# Design review: a nanobody against Pseudomonas TolA

The target was TolA from Pseudomonas, part of the Tol-Pal system that helps maintain the bacterial outer membrane. The site comprised a helix bearing both acidic and basic side chains, a neighbouring strand and the C-terminal end of the chain shown.

Target sequence: MEAARKSTEEKKAQALADLLSDTPQRQQALADEQGDEVAGSFDDLIRARAAEGWARPPSARKNMTVVLQIGMLPDGTVTSVTVAKSSGDGPFDSSAVAAVKNIGRLTEMQGMKPSDFNPYRSFKMTFTPEDLAL

Starting nanobody: EVQLVESGGGLVKPGGSLRLSCAASGFMFEYAIMAWFRQAPGKEREFVSKITFRGSTEYADSVKGRFTISRDNAKNSLYLQMNSLRAEDTAVYYCAREPGLRDGYRYIWGQGTLVTVSS

All structures and binding effects here were computed, not measured, and may be mistaken. Numbering is sequential along each chain, with no antibody scheme.

Initially, the binder's CDR1 loop lay along the target helix around Ser41 to Arg47, CDR2 reached the terminal Leu134, and CDR3 spanned the helix and the strand from Phe123 to Phe127. Each step mutated the best design so far, called the reference.

## The CDR3 flank

Step 1 combined Y105E and Y107W. Binder Tyr105 had rested against target Gly40 and Asp43, while Tyr107 had no steady partner. Computed binding went up, and this design became the reference. The pose shifted, with Glu105 against the similarly charged target Asp43 and Trp107 still lacking a lasting contact. These contacts did not explain the gain, and neither mutation could be credited alone.

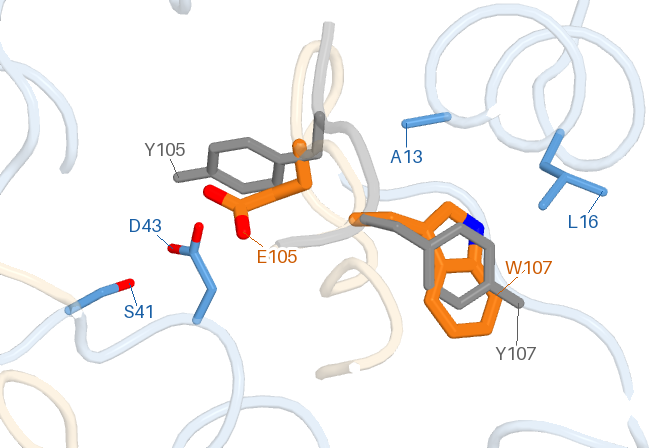
Y105E and Y107W near target Ala13, Leu16, Ser41 and Asp43, with the old binder overlaid on the new pose, old side chains gray, new ones orange and target residues blue. Dashes in these pictures mark polar contacts in a single prediction; the text follows the consensus of the predictions, so the two can differ.

## CDR2 and the target's C-terminus

Step 2 made R54Y. Binder Arg54 had hydrogen-bonded to the backbone of target Ala51 and Leu134 and leaned on the latter. The variant scored far below the reference, and it could not be placed reliably on the target. A rigid ring probably could not reproduce arginine's flexible reach to backbone oxygens.

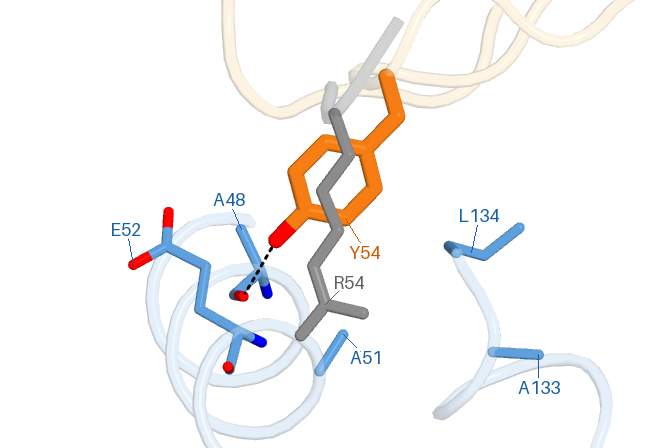
R54Y beside target Ala51, Glu52, Ala133 and Leu134.

In step 3, F53M replaced the binder ring that sat against target Ala48 and Leu134. Computed binding went down sharply, leaving no dependable pose. Methionine is also hydrophobic, so the loss suggested that the ring's shape and rigidity mattered on this nonpolar patch.

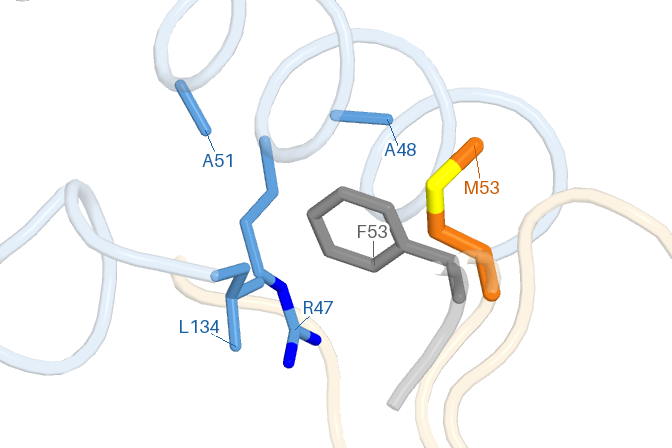
F53M with target Arg47, Ala48, Ala51 and Leu134.

## CDR3 between helix and strand

Step 4 introduced R102Y. Binder Arg102 had formed a salt bridge with target Asp43 while lying against Phe123 and Met125. The variant was predicted to bind far worse, and no convincing complex emerged. Tyrosine could offer nonpolar surface to the strand but no positive charge to the aspartate, a likely cause of the loss.

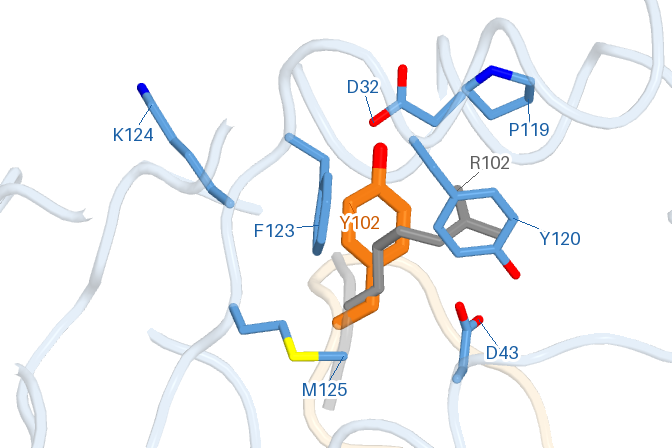
R102Y overlaid on the reference pose, near target Asp43, Tyr120, Phe123 and Met125.

Step 5 paired G26R in CDR1 with L101F. Binder Gly26 had no stable contact, whereas Leu101 nestled among target Arg47, Met125, Phe127 and Asp131 and shared a backbone hydrogen bond with Thr126. The pair scored below the reference. In a shifted pose, Arg26 grazed target Ser41, and Phe101 kept leucine's neighbours but lost the hydrogen bond. Binder Met28 also left target Leu45. The larger ring may have displaced the backbone, although its effect was not isolated.

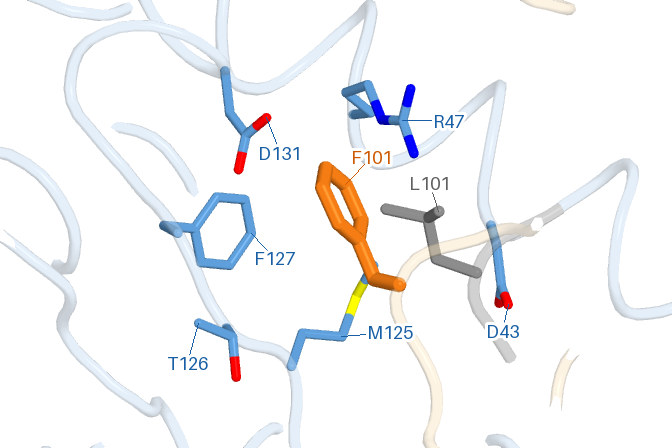
L101F among target Arg47, Met125, Thr126, Phe127 and Asp131.

Step 6, W107L, changed a binder residue with no persistent target contact. Computed binding fell steeply, and the binder's placement became uncertain. Direct contacts offered no explanation, though an aromatic side chain here might have supported the shape of CDR3.

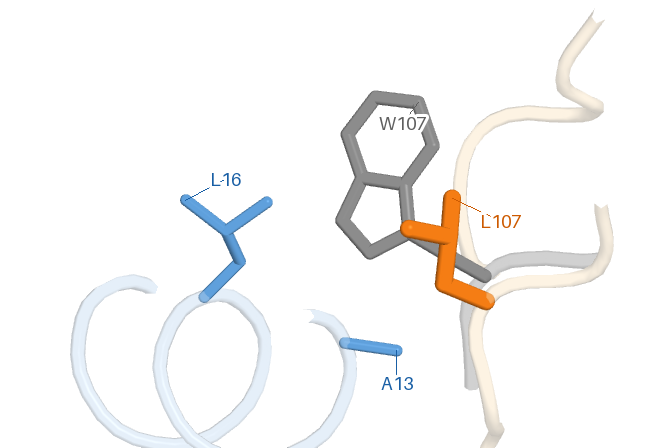
W107L overlaid on the reference pose, with target Ala13 and Leu16.

## The helix face and the edges of the site

Step 7 combined A32N and R54N. Binder Ala32 had only brushed target Asp44, while Arg54 held the backbone of target Ala51 and Leu134. This design scored far below the reference and had no reliable pose. Crowding at position 32 or shorter reach at position 54 could have been responsible.

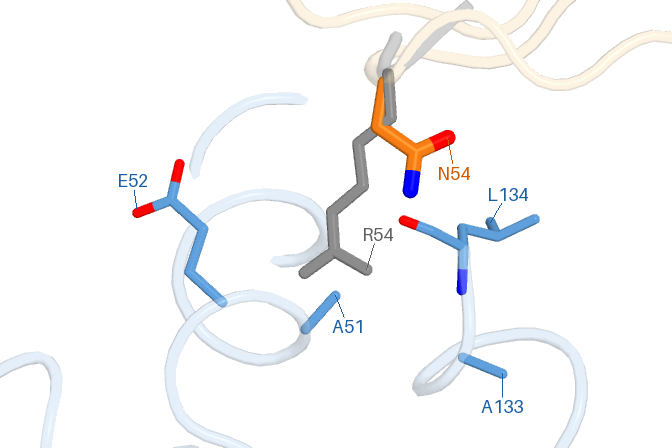
R54N near target Ala51, Glu52, Ala133 and Leu134.

Step 8 made Y31W and I33P in CDR1. Binder Tyr31 had covered target Asp44, Leu45 and Ala48, and Ile33 had touched target Arg47 and Leu134. Predicted binding was much worse, with no trustworthy arrangement of the complex. Tryptophan may have been too bulky against the helix, or proline may have distorted the binder's backbone.

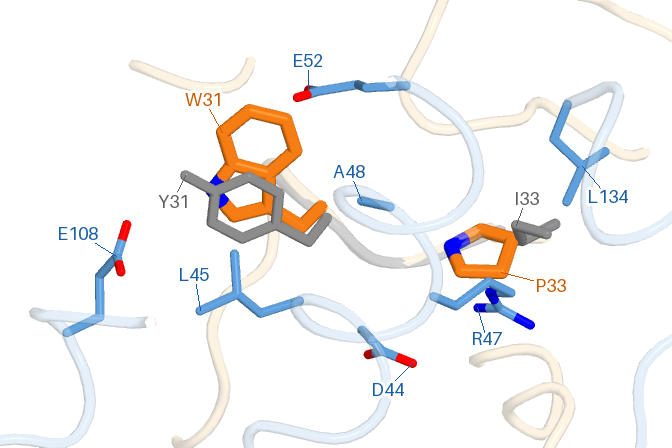
Y31W and I33P overlaid on the reference pose, beside target Asp44, Leu45, Arg47, Ala48 and Leu134.

In step 9, D103N neutralised a CDR3 aspartate that lightly touched target Lys124 and Thr126. Computed binding went far down, and no clear pose remained. Such faint contacts did not account for so large a loss.

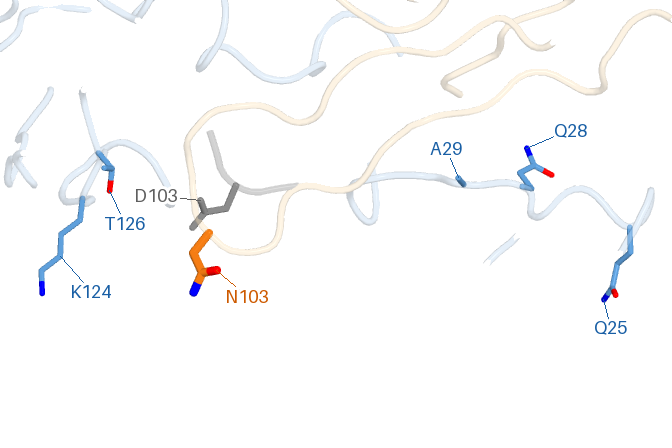
D103N with target Gln25, Gln28, Lys124 and Thr126.

Step 10 tested R54N alone, shortening the binder side chain that reached target Ala51 and Leu134. It scored far below the reference. The pose moved, and Asn54 kept a hydrogen bond to the backbone of target Leu134 but lost the packing there and the bond to Ala51. A polar group apparently was not enough without arginine's length or charge.

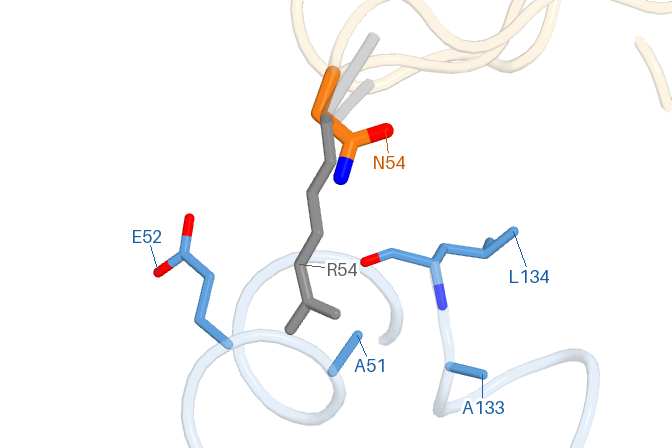
R54N beside target Ala51, Glu52, Ala133 and Leu134.

Step 11 took I33P by itself, replacing the binder's contact with target Arg47 and Leu134. The variant was predicted to bind far worse and could not be positioned with confidence. Proline removes both a branched side chain and a backbone hydrogen-bond donor, either of which may have mattered. It was sufficient for a loss like that in step 8, leaving the effect of Y31W unknown.

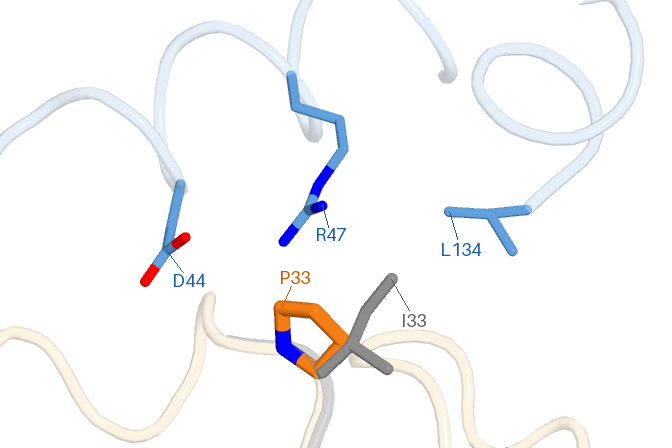
I33P overlaid on the reference pose, near target Asp44, Arg47 and Leu134.

Step 12 made D103S where binder Asp103 skimmed target Lys124 and Thr126. Computed binding dropped heavily, and the pose was unresolved. As with asparagine, the contacts gave little explanation; a change in the loop's preferred shape was one possibility.

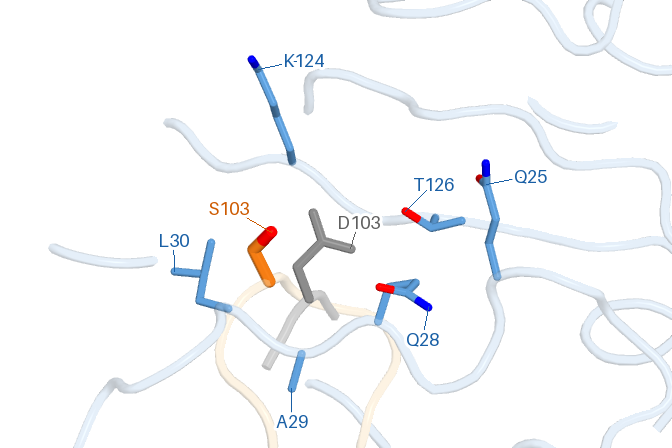
D103S with target Gln25, Gln28, Lys124 and Thr126.

## CDR3 and the helix aspartates

Step 13 introduced R97K at the binder's salt bridge to target Asp44. The variant scored above the reference and replaced it. Lys97 preserved the bridge, and binder Trp107 gained a contact with target Lys12. The slimmer cation may have let nearby residues settle while still pairing with the acid.

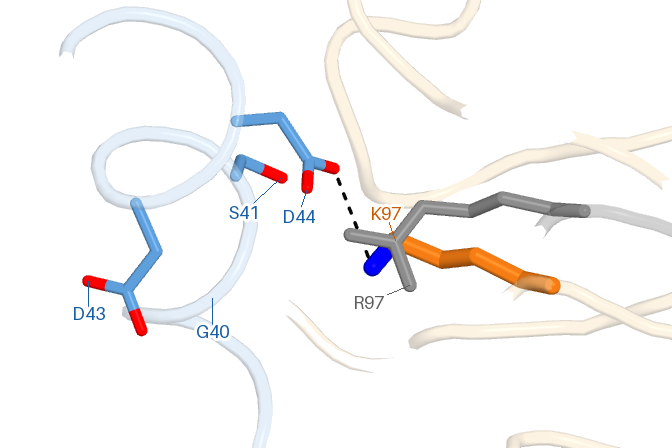
R97K beside target Gly40, Ser41, Asp43 and Asp44.

Step 14 joined G100S with D103P. Binder Gly100 had made only glancing contact with target Asp43, Asp44 and Arg47, as had Asp103 with target Lys124 and Thr126. Computed binding went up, and both mutations were carried forward.

In the adjusted pose, Ser100 touched and hydrogen-bonded to target Asp43, Pro103 lay against target Lys124, and binder Arg102 gained a hydrogen bond to the backbone of target Pro119. The binder gave up Met28's backbone hydrogen bond to target Ser41, along with the contacts of Glu105 with target Asp43 and Trp107 with target Lys12. Replacing glycine and adding proline could both have stiffened the loop, but their contributions were not separated.

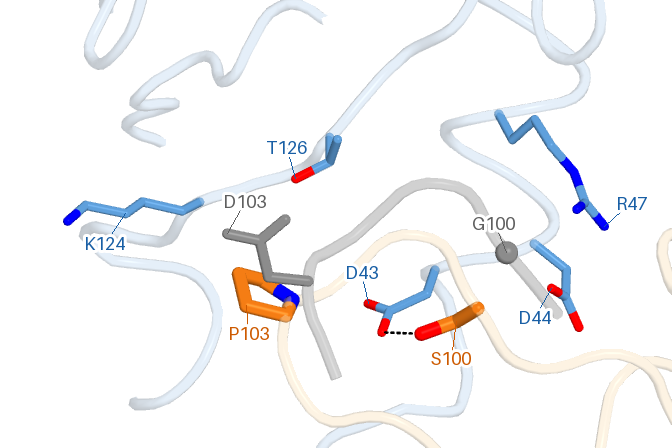
G100S and D103P near target Asp43, Asp44, Arg47, Lys124 and Thr126.

## The strand and the C-terminal patch

Step 15 combined I33Y and L101I. Binder Ile33 had contacted target Arg47 and Leu134, while Leu101 sat among target Arg47, Met125, Phe127 and Asp131 and bonded to Thr126. The design was predicted to bind much worse. In the altered pose, Tyr33 stayed on target Arg47 and hydrogen-bonded to the backbone of Asp131; Ile101 lost target Asp131 but kept its other contacts. Target Leu134 lost its packing with binder positions 33 and 53 and its hydrogen bond from Arg54, which plausibly outweighed the new bond.

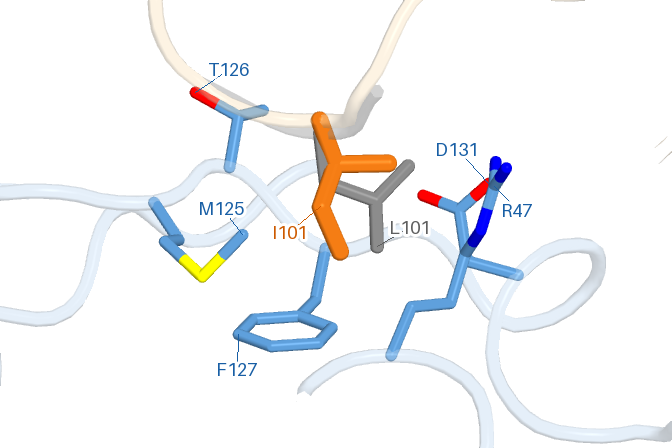
L101I among target Arg47, Met125, Thr126, Phe127 and Asp131.

Step 16 made R102F and R106K. Binder Arg102 had paired with target Asp43, bonded to the backbone of Pro119 and touched Phe123; Arg106 had no regular partner. The variant scored far below the reference. The binder shifted, setting Phe102 against target Asp43, Tyr120, Phe123 and Met125. Binder Pro99 gained a backbone hydrogen bond to target Arg47, and Leu101 added packing with target Thr126. These gains apparently could not offset losing arginine's polar interactions and Ser100's hydrogen bond to target Asp43, though R106K may also have contributed.

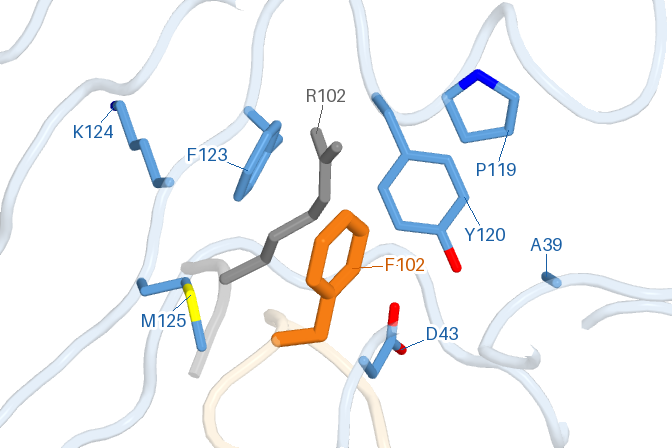
R102F with target Asp43, Pro119, Tyr120, Phe123 and Met125.

Step 17 paired R54Y with R106L. Binder Arg54 had rested on target Leu134 and bonded to its backbone, while Arg106 made no sustained contact. Computed binding went down. Tyr54 kept the packing in a changed pose but lost the hydrogen bond. Binder Phe53 gained target Arg47, and Ile33 lost target Leu134. A looser hold on the terminus was the likely cost, although the contacts did not show why the drop was milder than in step 2.

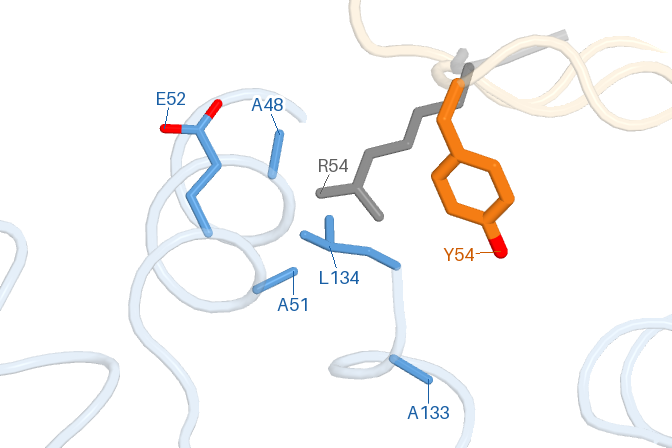
R54Y near target Ala48, Ala51, Ala133 and Leu134.

Step 18 made R102I, replacing the binder arginine that engaged target Asp43, Pro119 and Phe123. It scored far below the reference. Ile102 touched target Asp43, Phe123 and Met125 without a salt bridge, and as the pose moved, binder Glu98 also lost its bridge to target Arg47. Binder Ser100's hydrogen bond switched to the backbone of target Asp43, while Met28 and Glu105 gained contacts with target Glu108 and Asp43, respectively. As with the aromatic replacements, packing seemed a poor substitute for charge pairing.

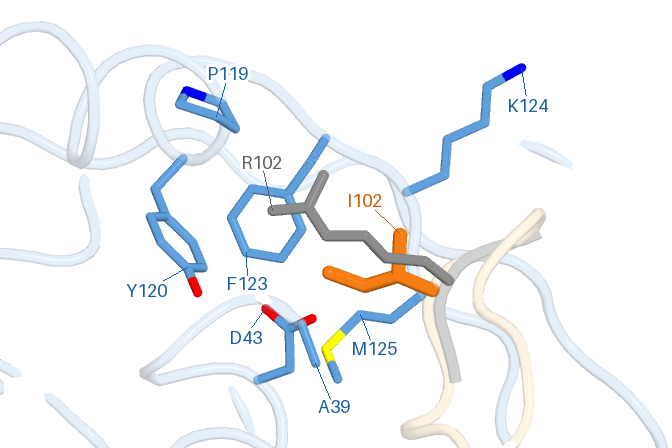
R102I beside target Asp43, Pro119, Phe123 and Met125.

## The interface as a whole

The best design came from step 14. It carried R97K, G100S, D103P, Y105E and Y107W, had a confidently modelled interface, and was predicted to bind far better than the starting nanobody.

Final sequence: EVQLVESGGGLVKPGGSLRLSCAASGFMFEYAIMAWFRQAPGKEREFVSKITFRGSTEYADSVKGRFTISRDNAKNSLYLQMNSLRAEDTAVYYCAKEPSLRPGERWIWGQGTLVTVSS

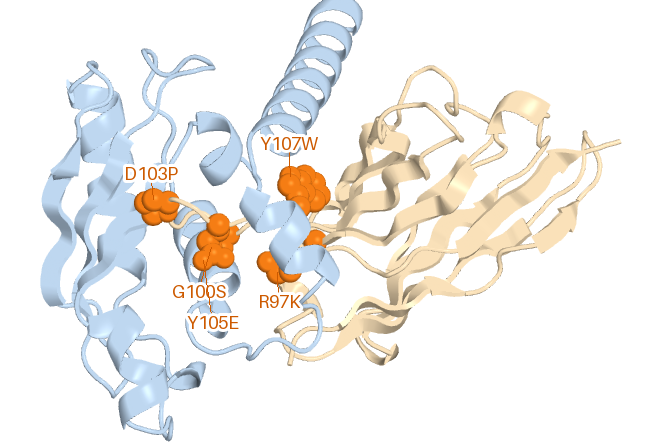
The whole final complex, with the target pale blue, the binder pale orange and side chains that differ from the start shown as orange spheres.

The predictions favoured a CDR3 that complemented the helix: Lys97 paired with target Asp44, Glu98 with target Arg47, and Arg102 and Ser100 with target Asp43. Along the strand, they favoured binder Leu101 for nonpolar packing and a backbone hydrogen bond, with Pro103 against target Lys124. Ser100 and Pro103 were supported only as a pair, as were Glu105 and Trp107.

Around target Leu134, the preferred binder residues were a branched hydrophobe at 33, an aromatic ring at 53 and arginine at 54. Binder Met28 and Tyr31 covered the helix near target Leu45, while framework Glu1 and Val2 touched target Gln34 and Glu37.

The predictions argued against uncharged replacements for binder Arg54 or Arg102, proline at 33, methionine at 53, asparagine or serine at 103, and leucine at 107 despite that position's scant contact. Replacements for Leu101 also fared poorly, though only tested alongside other mutations. Overall, computed binding favoured keeping the helix's charges paired and the target's terminus held over adding contacts elsewhere.